# Side-chain swaps in a minibinder against an Anaerolineae anti-sigma factor antagonist

Target, an anti-sigma factor antagonist from Anaerolineae (possibly one domain of it): MAAKHPEVKLRYQADIAIIDLQGEINASADEILKPAYVEAVATNPKAVLLNMTDVEYITSTGMAILVELLAQAYQANRPLAACGLSSHYQEVFQIIRMTDYMQIFADEASALSKL

Starting minibinder: NKKEELKEKAKEYREFTDKLEKERKALGGTGDIYNDYVDKIAEYILYAFILEKTAENYEALEKEGLANLDYEKLTEEQRKKIIDFLFKEAFK

The predicted pose of the binder on its target:
Amino acid sequence: MAAKHPEVKLRYQADIAIIDLQGEINASADEILKPAYVEAVATNPKAVLLNMTDVEYITSTGMAILVELLAQAYQANRPLAACGLSSHYQEVFQIIRMTDYMQIFADEASALSKL
Amino acid sequence: NKKEELKEKAKEYREFTDKLEKERKALGGTGDIYNDYVDKIAEYILYAFILEKTAENYEALEKEGLANLDYEKLTEEQRKKIIDFLFKEAFK
Repeated sequence: MAAKHPEVKLRYQADIAIIDLQGEINASADEILKPAYVEAVATNPKAVLLNMTDVEYITSTGMAILVELLAQAYQANRPLAACGLSSHYQEVFQIIRMTDYMQIFADEASALSKL
Repeated sequence: NKKEELKEKAKEYREFTDKLEKERKALGGTGDIYNDYVDKIAEYILYAFILEKTAENYEALEKEGLANLDYEKLTEEQRKKIIDFLFKEAFK
């Protein structure tokens, strides 16, 4: 059986670096998401936005990778936000207190208007 | 040794979390059953993360009195201290 890979695409809009995530966020995200984040911050954006609209599933290891990225952004004083999370993952993020360290928006448009 | 014990326990929690997510998704429900699942899912995500990072930062956490804890019985204060330390120091 083949596992579904996460896919990422880096975009820019209004001084915001946008990382589009697709599929399942799992252990392989280290090889894809972290380099995309490094590239995103190299342009010194005012914030980085994870667009998770097309994320279908996040494994426990995938969650750990996201928390590590958030801690890295927090230590660098660079806002990291997310949008497009399912209601389930919004609730998970809230319970584990990721929302203490990042802003969560319903969609990209609302994120861009408020960041 | 202690670091390896922490890593092995973290692996157990990650596997259990993924099992709970599959069960929750298969049920497709809302209400009290869903709330019980999501609470456990979030709890075990946090346990696994704390255990893994404690193994990676064992000596530093030991100096703070935050190693060798019963990670399933952490007080809210202990959990917050570990998370704050990890966010503040461990990813420098």

All structures and binding changes described here are computer predictions, not measurements.

## Step 1: L46R/L61A/F87M

This variant of the starting design was predicted to bind far worse, and could not be placed reliably on the target. Binder F87, in helix 4, had rested against target V67, L70, A71, Y74 and Y101, with a backbone hydrogen bond to target Q75. Binder L46 (helix 2) and L61 (helix 3) had made no lasting target contact, but replacing them may have disturbed the binder's own packing.

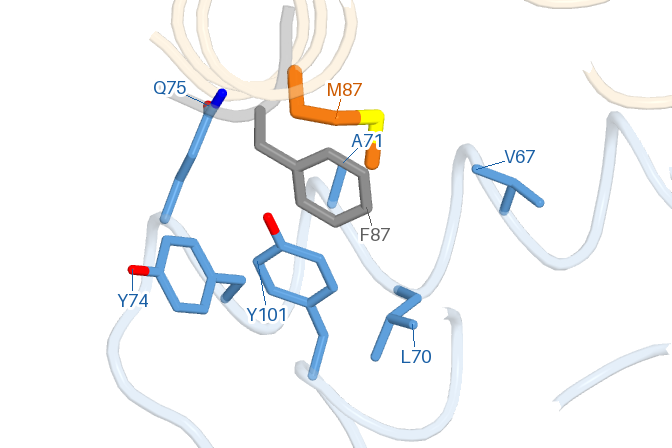
F87M, overlaid on the earlier pose near target V67, L70, A71 and Y101, with the old side chain gray, the new one orange and target residues blue. Each close-up shows one of several predicted models, with close polar atoms joined by dashes; the description keeps to bonds found in a majority of the models.

## Step 2: R14S/K88V/F91M

The modelled interface deteriorated sharply, leaving the binding mode uncertain. Binder R14, in helix 1, had lain against target S60 and T61, which a short serine would struggle to reach. Binder K88 (helix 4) had only grazed target Q75, while F91, in the terminal loop, had covered target E68 and A71.

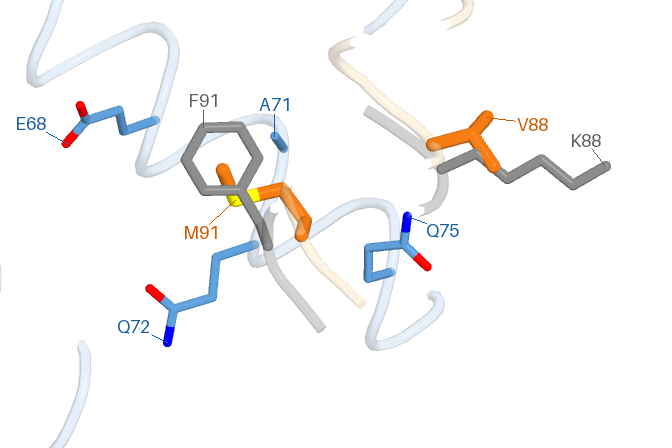
F91M and K88V beside target E68, A71, Q72 and Q75.

## Step 3: E21I/F49H/F87Y

These swaps were predicted to impair binding severely, and no dependable arrangement emerged. Binder E21 (helix 1) had hydrogen-bonded to target H88, something an isoleucine side chain cannot do. The other swaps put polar groups on greasy surfaces: histidine where F49 (helix 2) met target A64 and V67, and a hydroxyl near target V67 and L70.

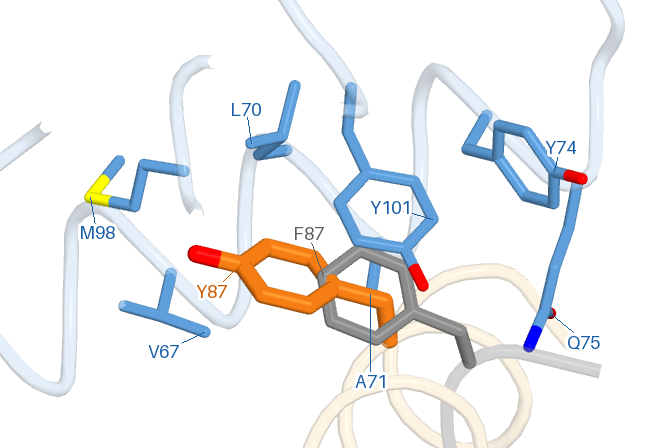
F87Y, overlaid on the earlier pose among target V67, L70, A71, Y74 and Y101.

## Step 4: K53H/D84V/F91Q

Predicted binding was again much worse, with the binder's position unresolved. Binder K53 (helix 2) had formed a salt bridge with target E68, and D84 (helix 4) a hydrogen bond with target Y101. Histidine is short and mostly uncharged, valine has no side-chain acceptor, and glutamine offers target A71 less nonpolar surface. Any of these could have mattered.

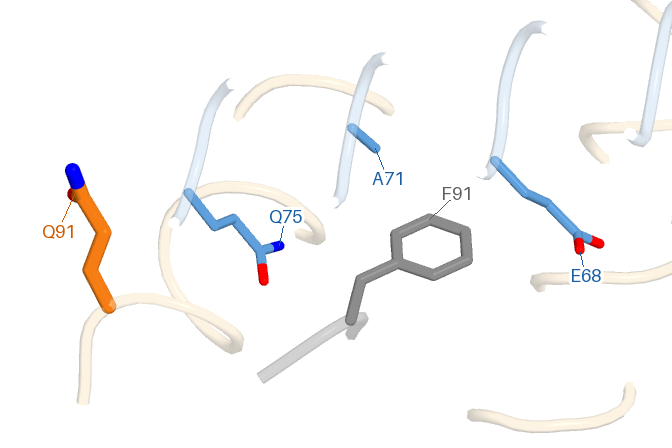
F91Q, overlaid on the earlier pose near target E68, A71 and Q75.

## Step 5: Y47F/F87M/A90V

The modelled interface improved, and this variant became the current lead. Binder M87 kept the contacts with target V67, L70, A71, Y101 and Q75, giving up target Y74. A flexible nonpolar chain thus seemed acceptable here, which cast suspicion on the leucine swaps of step 1. Neither F47 (helix 2) nor V90 (helix 4) engaged the target steadily, so the contacts did not explain the gain.

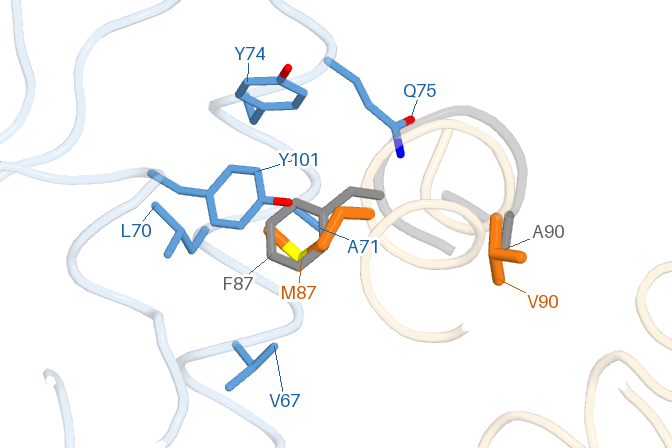
F87M and A90V with target V67, L70, A71, Y74, Q75 and Y101.

## Step 6: R24K/M87E/F91K

Compared with the current lead, this design was predicted to bind far worse and found no credible placement. It put charges at binder positions 87 and 91, over the nonpolar surface around target L70 and A71, where shedding water would probably be costly. It also replaced R24 (helix 1), which had leaned on target H88.

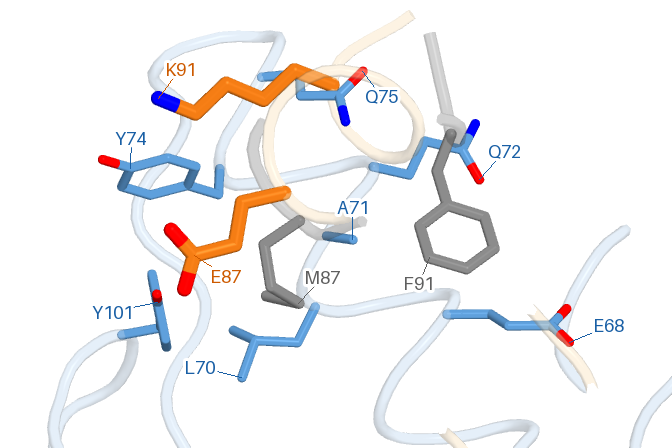
M87E and F91K, overlaid on the earlier pose near target E68, L70, A71 and Y101.

## Step 7: R24K/I45D

The pair was predicted to impair binding heavily, and the complex was poorly defined. Binder I45, in helix 2, had sat against target M63, an unpromising partner for a carboxylate. R24K kept its charge but lost the flat guanidinium group beside target H88, and may also have contributed.

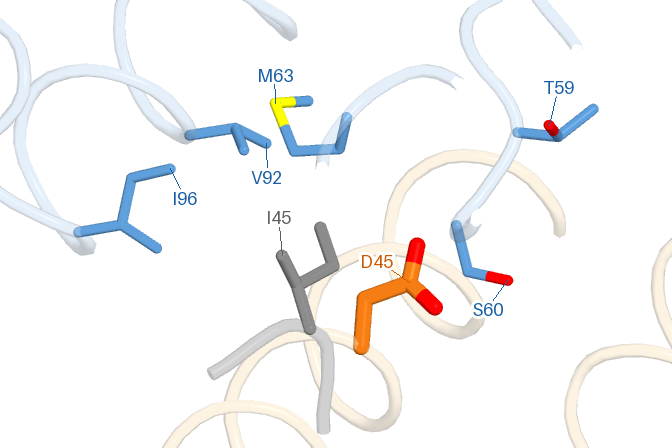
I45D among target T59, S60, M63, V92 and I96.

## Step 8: R24K/Y34M/I45K

Here the modelled interface deteriorated greatly, with no trustworthy binding mode. A positive charge facing target M63 did not rescue matters, consistent with a need for hydrophobicity at binder position 45. However, R24K was present again, and Y34M (helix 2) removed a hydroxyl that had bonded to target H88 and E91.

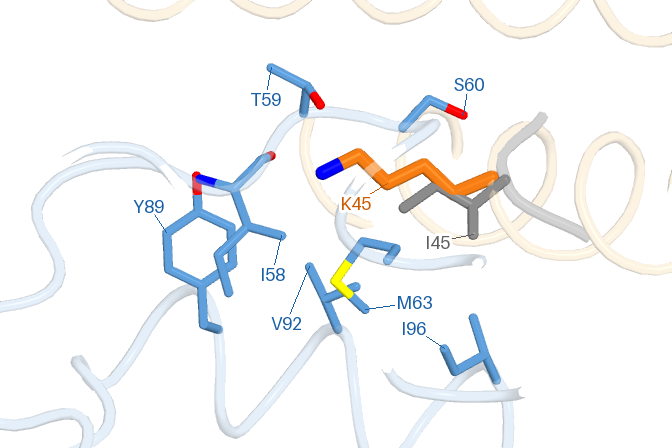
I45K, overlaid on the earlier pose near target M63, Y89, V92 and I96.

## Step 9: R14E/N35T/F49D

A large loss of binding was predicted, and the binder's placement became unreliable. R14E reversed the charge next to target S60, while F49D put an acid against target A64 and V67, near the acidic target E68. Binder N35 (helix 2) had merely brushed target E91, making it a less likely cause.

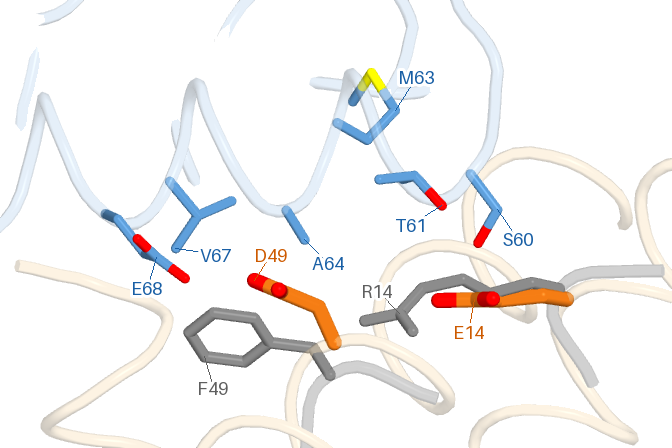
R14E and F49D, overlaid on the earlier pose near target S60, T61, A64, V67 and E68.

## Step 10: R14S/A42K/L46D

This variant was predicted to bind much worse, in a shifted pose. Binder K42 (helix 2) still met target I95 and added a salt bridge to target E91. But D46 lost the leucine's contact with target I96, S14 hardly reached target S60, and binder Y34 came away from target H88. The bulky lysine may have pushed the binder out of register, at a cost its salt bridge did not repay.

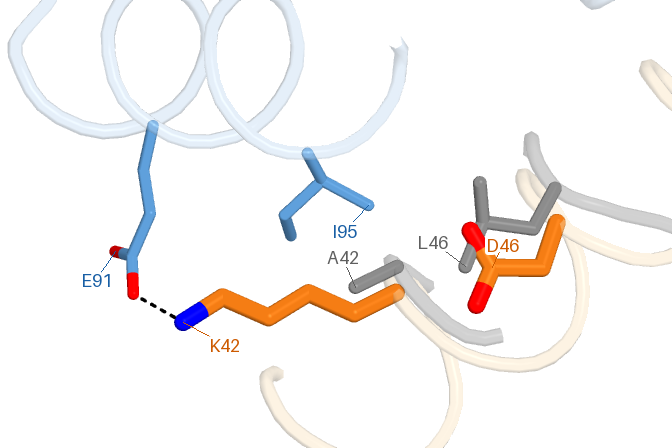
A42K and L46D near target E91 and I95, with the old binder overlaid on the new pose.

## Step 11: D39Y/A42G/I83L

These swaps were predicted to improve binding, and all were carried into the current lead. Binder L83 (helix 4) reached target R97 and Y101, whereas the isoleucine had made no stable contact. In helix 2, Y39 only skimmed target I95, as the aspartate had. G42 made lighter contact than alanine, and I45 gained target I96. Removing the methyl group may have let that helix settle differently, though no swap was isolated.

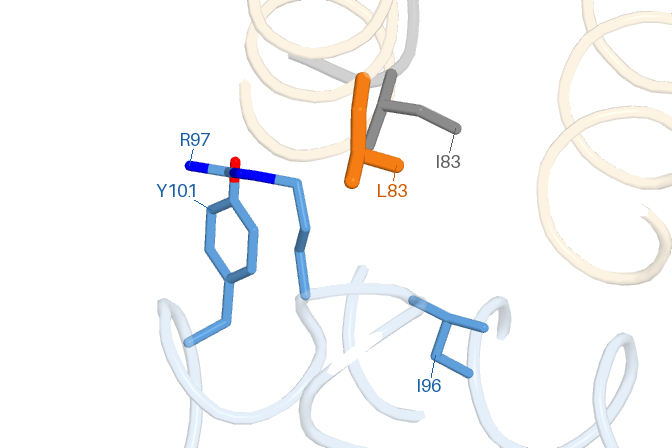
I83L beside target I96, R97 and Y101.

## Step 12: K25E/L46R

The modelled interface deteriorated. Binder position 25, in helix 1, stayed peripheral, and R46 actually made more contact with target I96 than leucine had. Elsewhere, binder K80 and L83 lost target R97, and binder E56 approached the like-charged target E68. A long cation near target R97 might have unsettled this region.

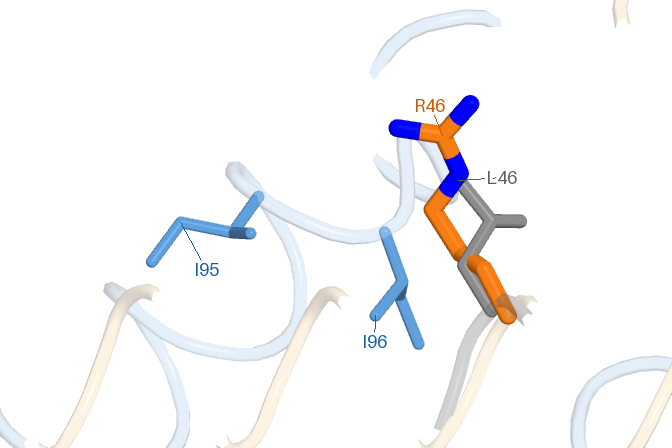
L46R next to target I95 and I96.

## Step 13: R14V/E52D/E89K

Binding was predicted to be far worse, and no convincing complex formed. Binder E52 (helix 2) and E89 (helix 4) had been only marginally in touch with target A64 and Q75, respectively. R14V was the likelier cause, since valine lacks both the reach and the polar tip to engage target S60 and T61.

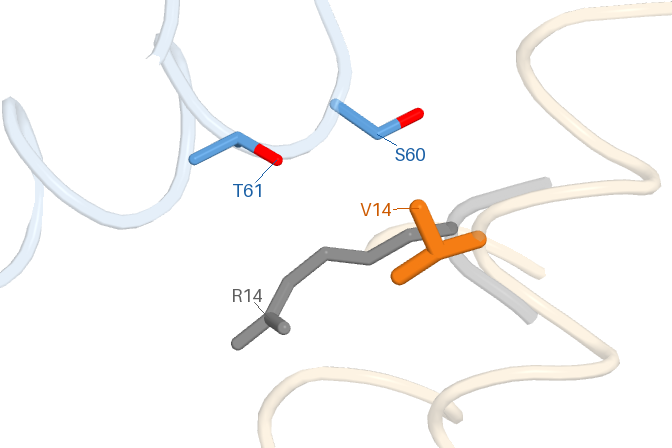
R14V beside target S60 and T61.

## Step 14: E21R/I45V/E52T

A steep deterioration of the modelled interface followed, leaving the pose in doubt. E21R replaced an acceptor for target H88 with a larger, positive donor, close to binder R24. I45V trimmed the side chain bridging target M63 and I96. Both it and E52T also introduced residues less suited to a helix.

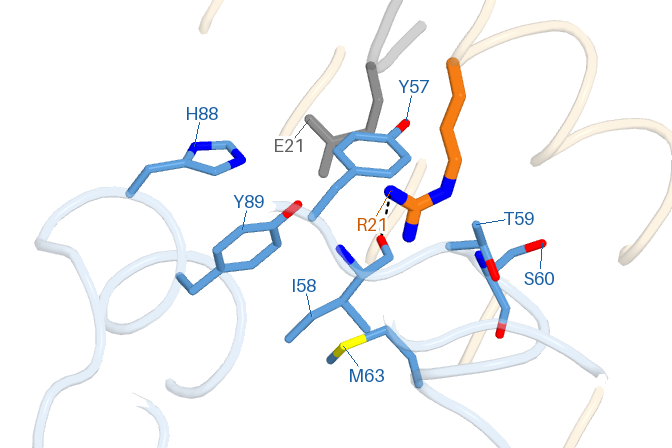
E21R among target Y57, T59, H88 and Y89.

## Step 15: L46Q/F49N/E76S

Predicted binding was essentially unchanged, and the current lead was kept. Binder Q46 remained at the fringe of target I96. N49 held target A64 but lost target V67, and S76 (helix 4) traded a salt bridge with target R97 for a hydrogen bond. An aromatic ring at binder position 49 therefore appeared dispensable, although gains and losses could have cancelled.

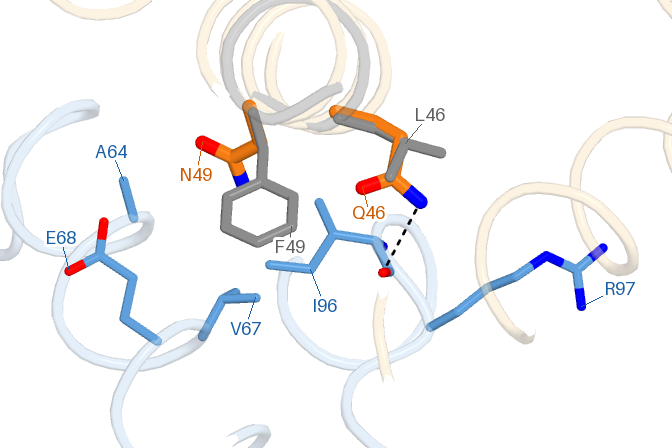
F49N and L46Q with target A64, V67, E68, I96 and R97.

## Step 16: R14Q/E43R/K53R

This combination was predicted to impair binding greatly. Binder Q14 retained target S60 but not T61. R53 preserved the salt bridge to target E68 without the lysine's close packing, and position 43 (helix 2) stayed at the edge of target I95. Binder V38 also lost target H88. These modest changes only partly explained so large a drop.

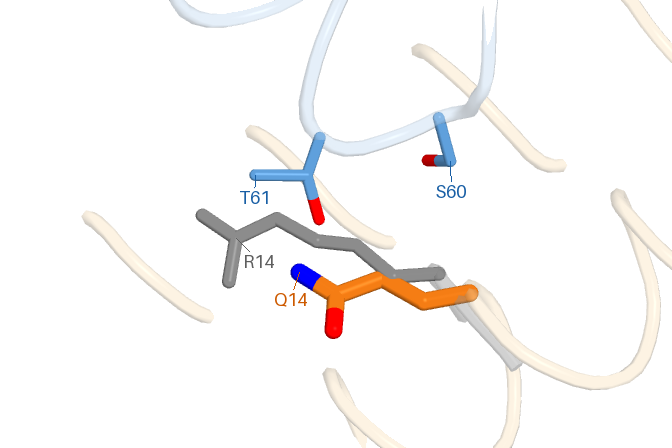
R14Q beside target S60 and T61.

## Step 17: R14Q/L86V

The variant was predicted to bind worse, though less drastically. Binder Q14 again missed target T61, while position 86 (helix 4) stayed marginal, near target Q75. Binder R24 lost its hydrogen bond to target H88, and K80 its contact with target R97. The repeated loss suggested that glutamine is too short to stand in for arginine.

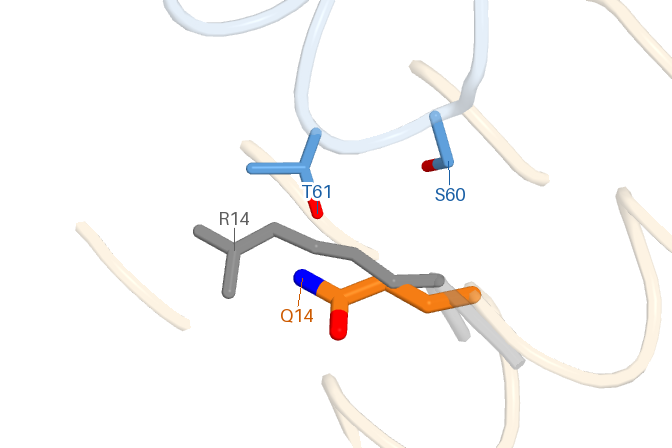
R14Q with target S60 and T61.

## Step 18: L46S/F91L

The modelled interface improved, making this the current lead. Binder S46 touched target I96 as lightly as leucine had. L91 settled against target A71, which the phenylalanine had only grazed in the preceding lead. Binder K88 gained target Y101 and a backbone hydrogen bond to target Q75, although binder D84 drew near the like-charged target D100. The smaller leucine may have helped seat the end of helix 4, but serine could share the credit.

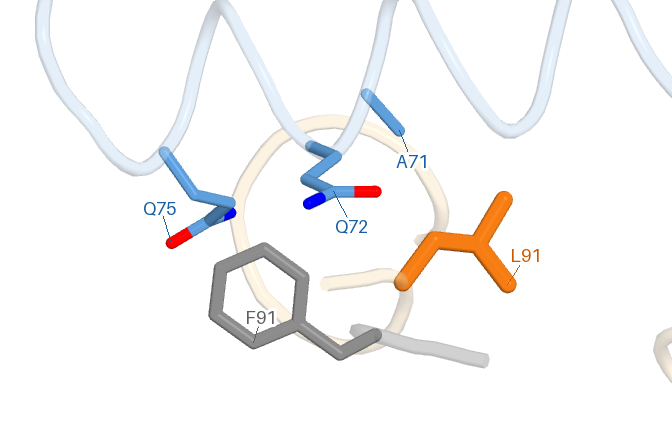
F91L near target A71, Q72 and Q75.

## Step 19: L61A/L91F

These swaps were predicted to impair binding severely. Restored binder F91 spread over target V67, E68 and A71, yet binder R14 lost target T61 and its hydrogen bond to the target S60 backbone, and binder T17 lost target S60. A61 stayed clear of the target. Since earlier leads had tolerated F91, and L61A had also featured in step 1, weakened packing within the binder was a plausible explanation.

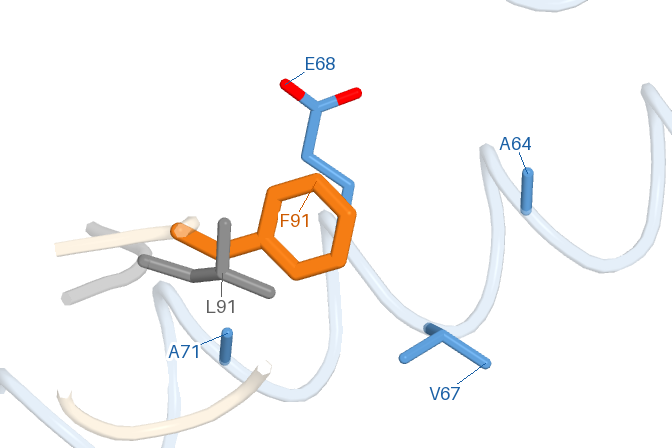
L91F against target A64, V67, E68 and A71.

## The best design

The step 18 design was the best overall: NKKEELKEKAKEYREFTDKLEKERKALGGTGDIYNDYVYKIGEYISFAFILEKTAENYEALEKEGLANLDYEKLTEEQRKKILDFLMKEVLK

It carried D39Y/A42G/L46S/Y47F/I83L/F87M/A90V/F91L and was predicted to bind far better than the start, with a confidently modelled interface.

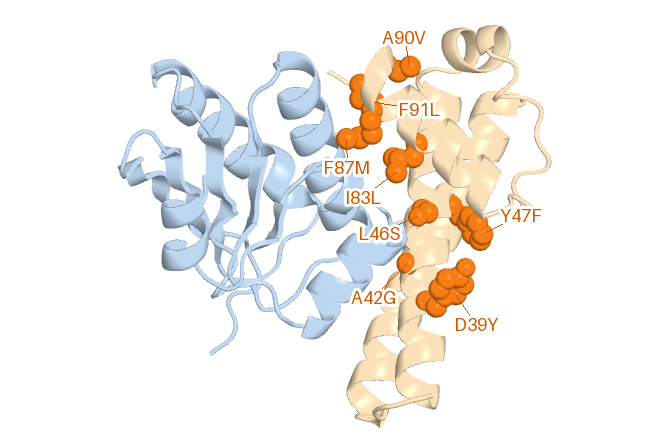
The final complex, with the target pale blue, the binder pale orange and side chains changed from the start as orange spheres.

## What this target wants

Swaps were always tested in groups, so these preferences are inferences. The predictions favor keeping the binder's polar anchors: R14 and D18 at target S60, and E21, R24 and Y34 around target H88. Every variant that replaced R14, E21, R24 or Y34 was predicted to bind worse. So were those replacing K53, which pairs with target E68, or D84, which bonds to target Y101.

Between these anchors, the predictions favor nonpolar side chains of moderate size. Binder V38 meets target I95, I45 bridges target M63 and I96, M87 covers target L70, A71 and Y101, and L91 rests on target A71. Leucine at binder position 83 adds contact with target R97. Binder F49 covers target A64 and V67, though asparagine was tolerated in one combination.

Small residues appear to suit binder positions 42 and 46, facing target I95 and I96. The predictions argue against charges at binder positions 42, 45, 46, 49, 87 and 91, and against shrinking L61, even though it lies off the interface. A new salt bridge or a broader contact was no guarantee of better predicted binding when the existing anchors slipped.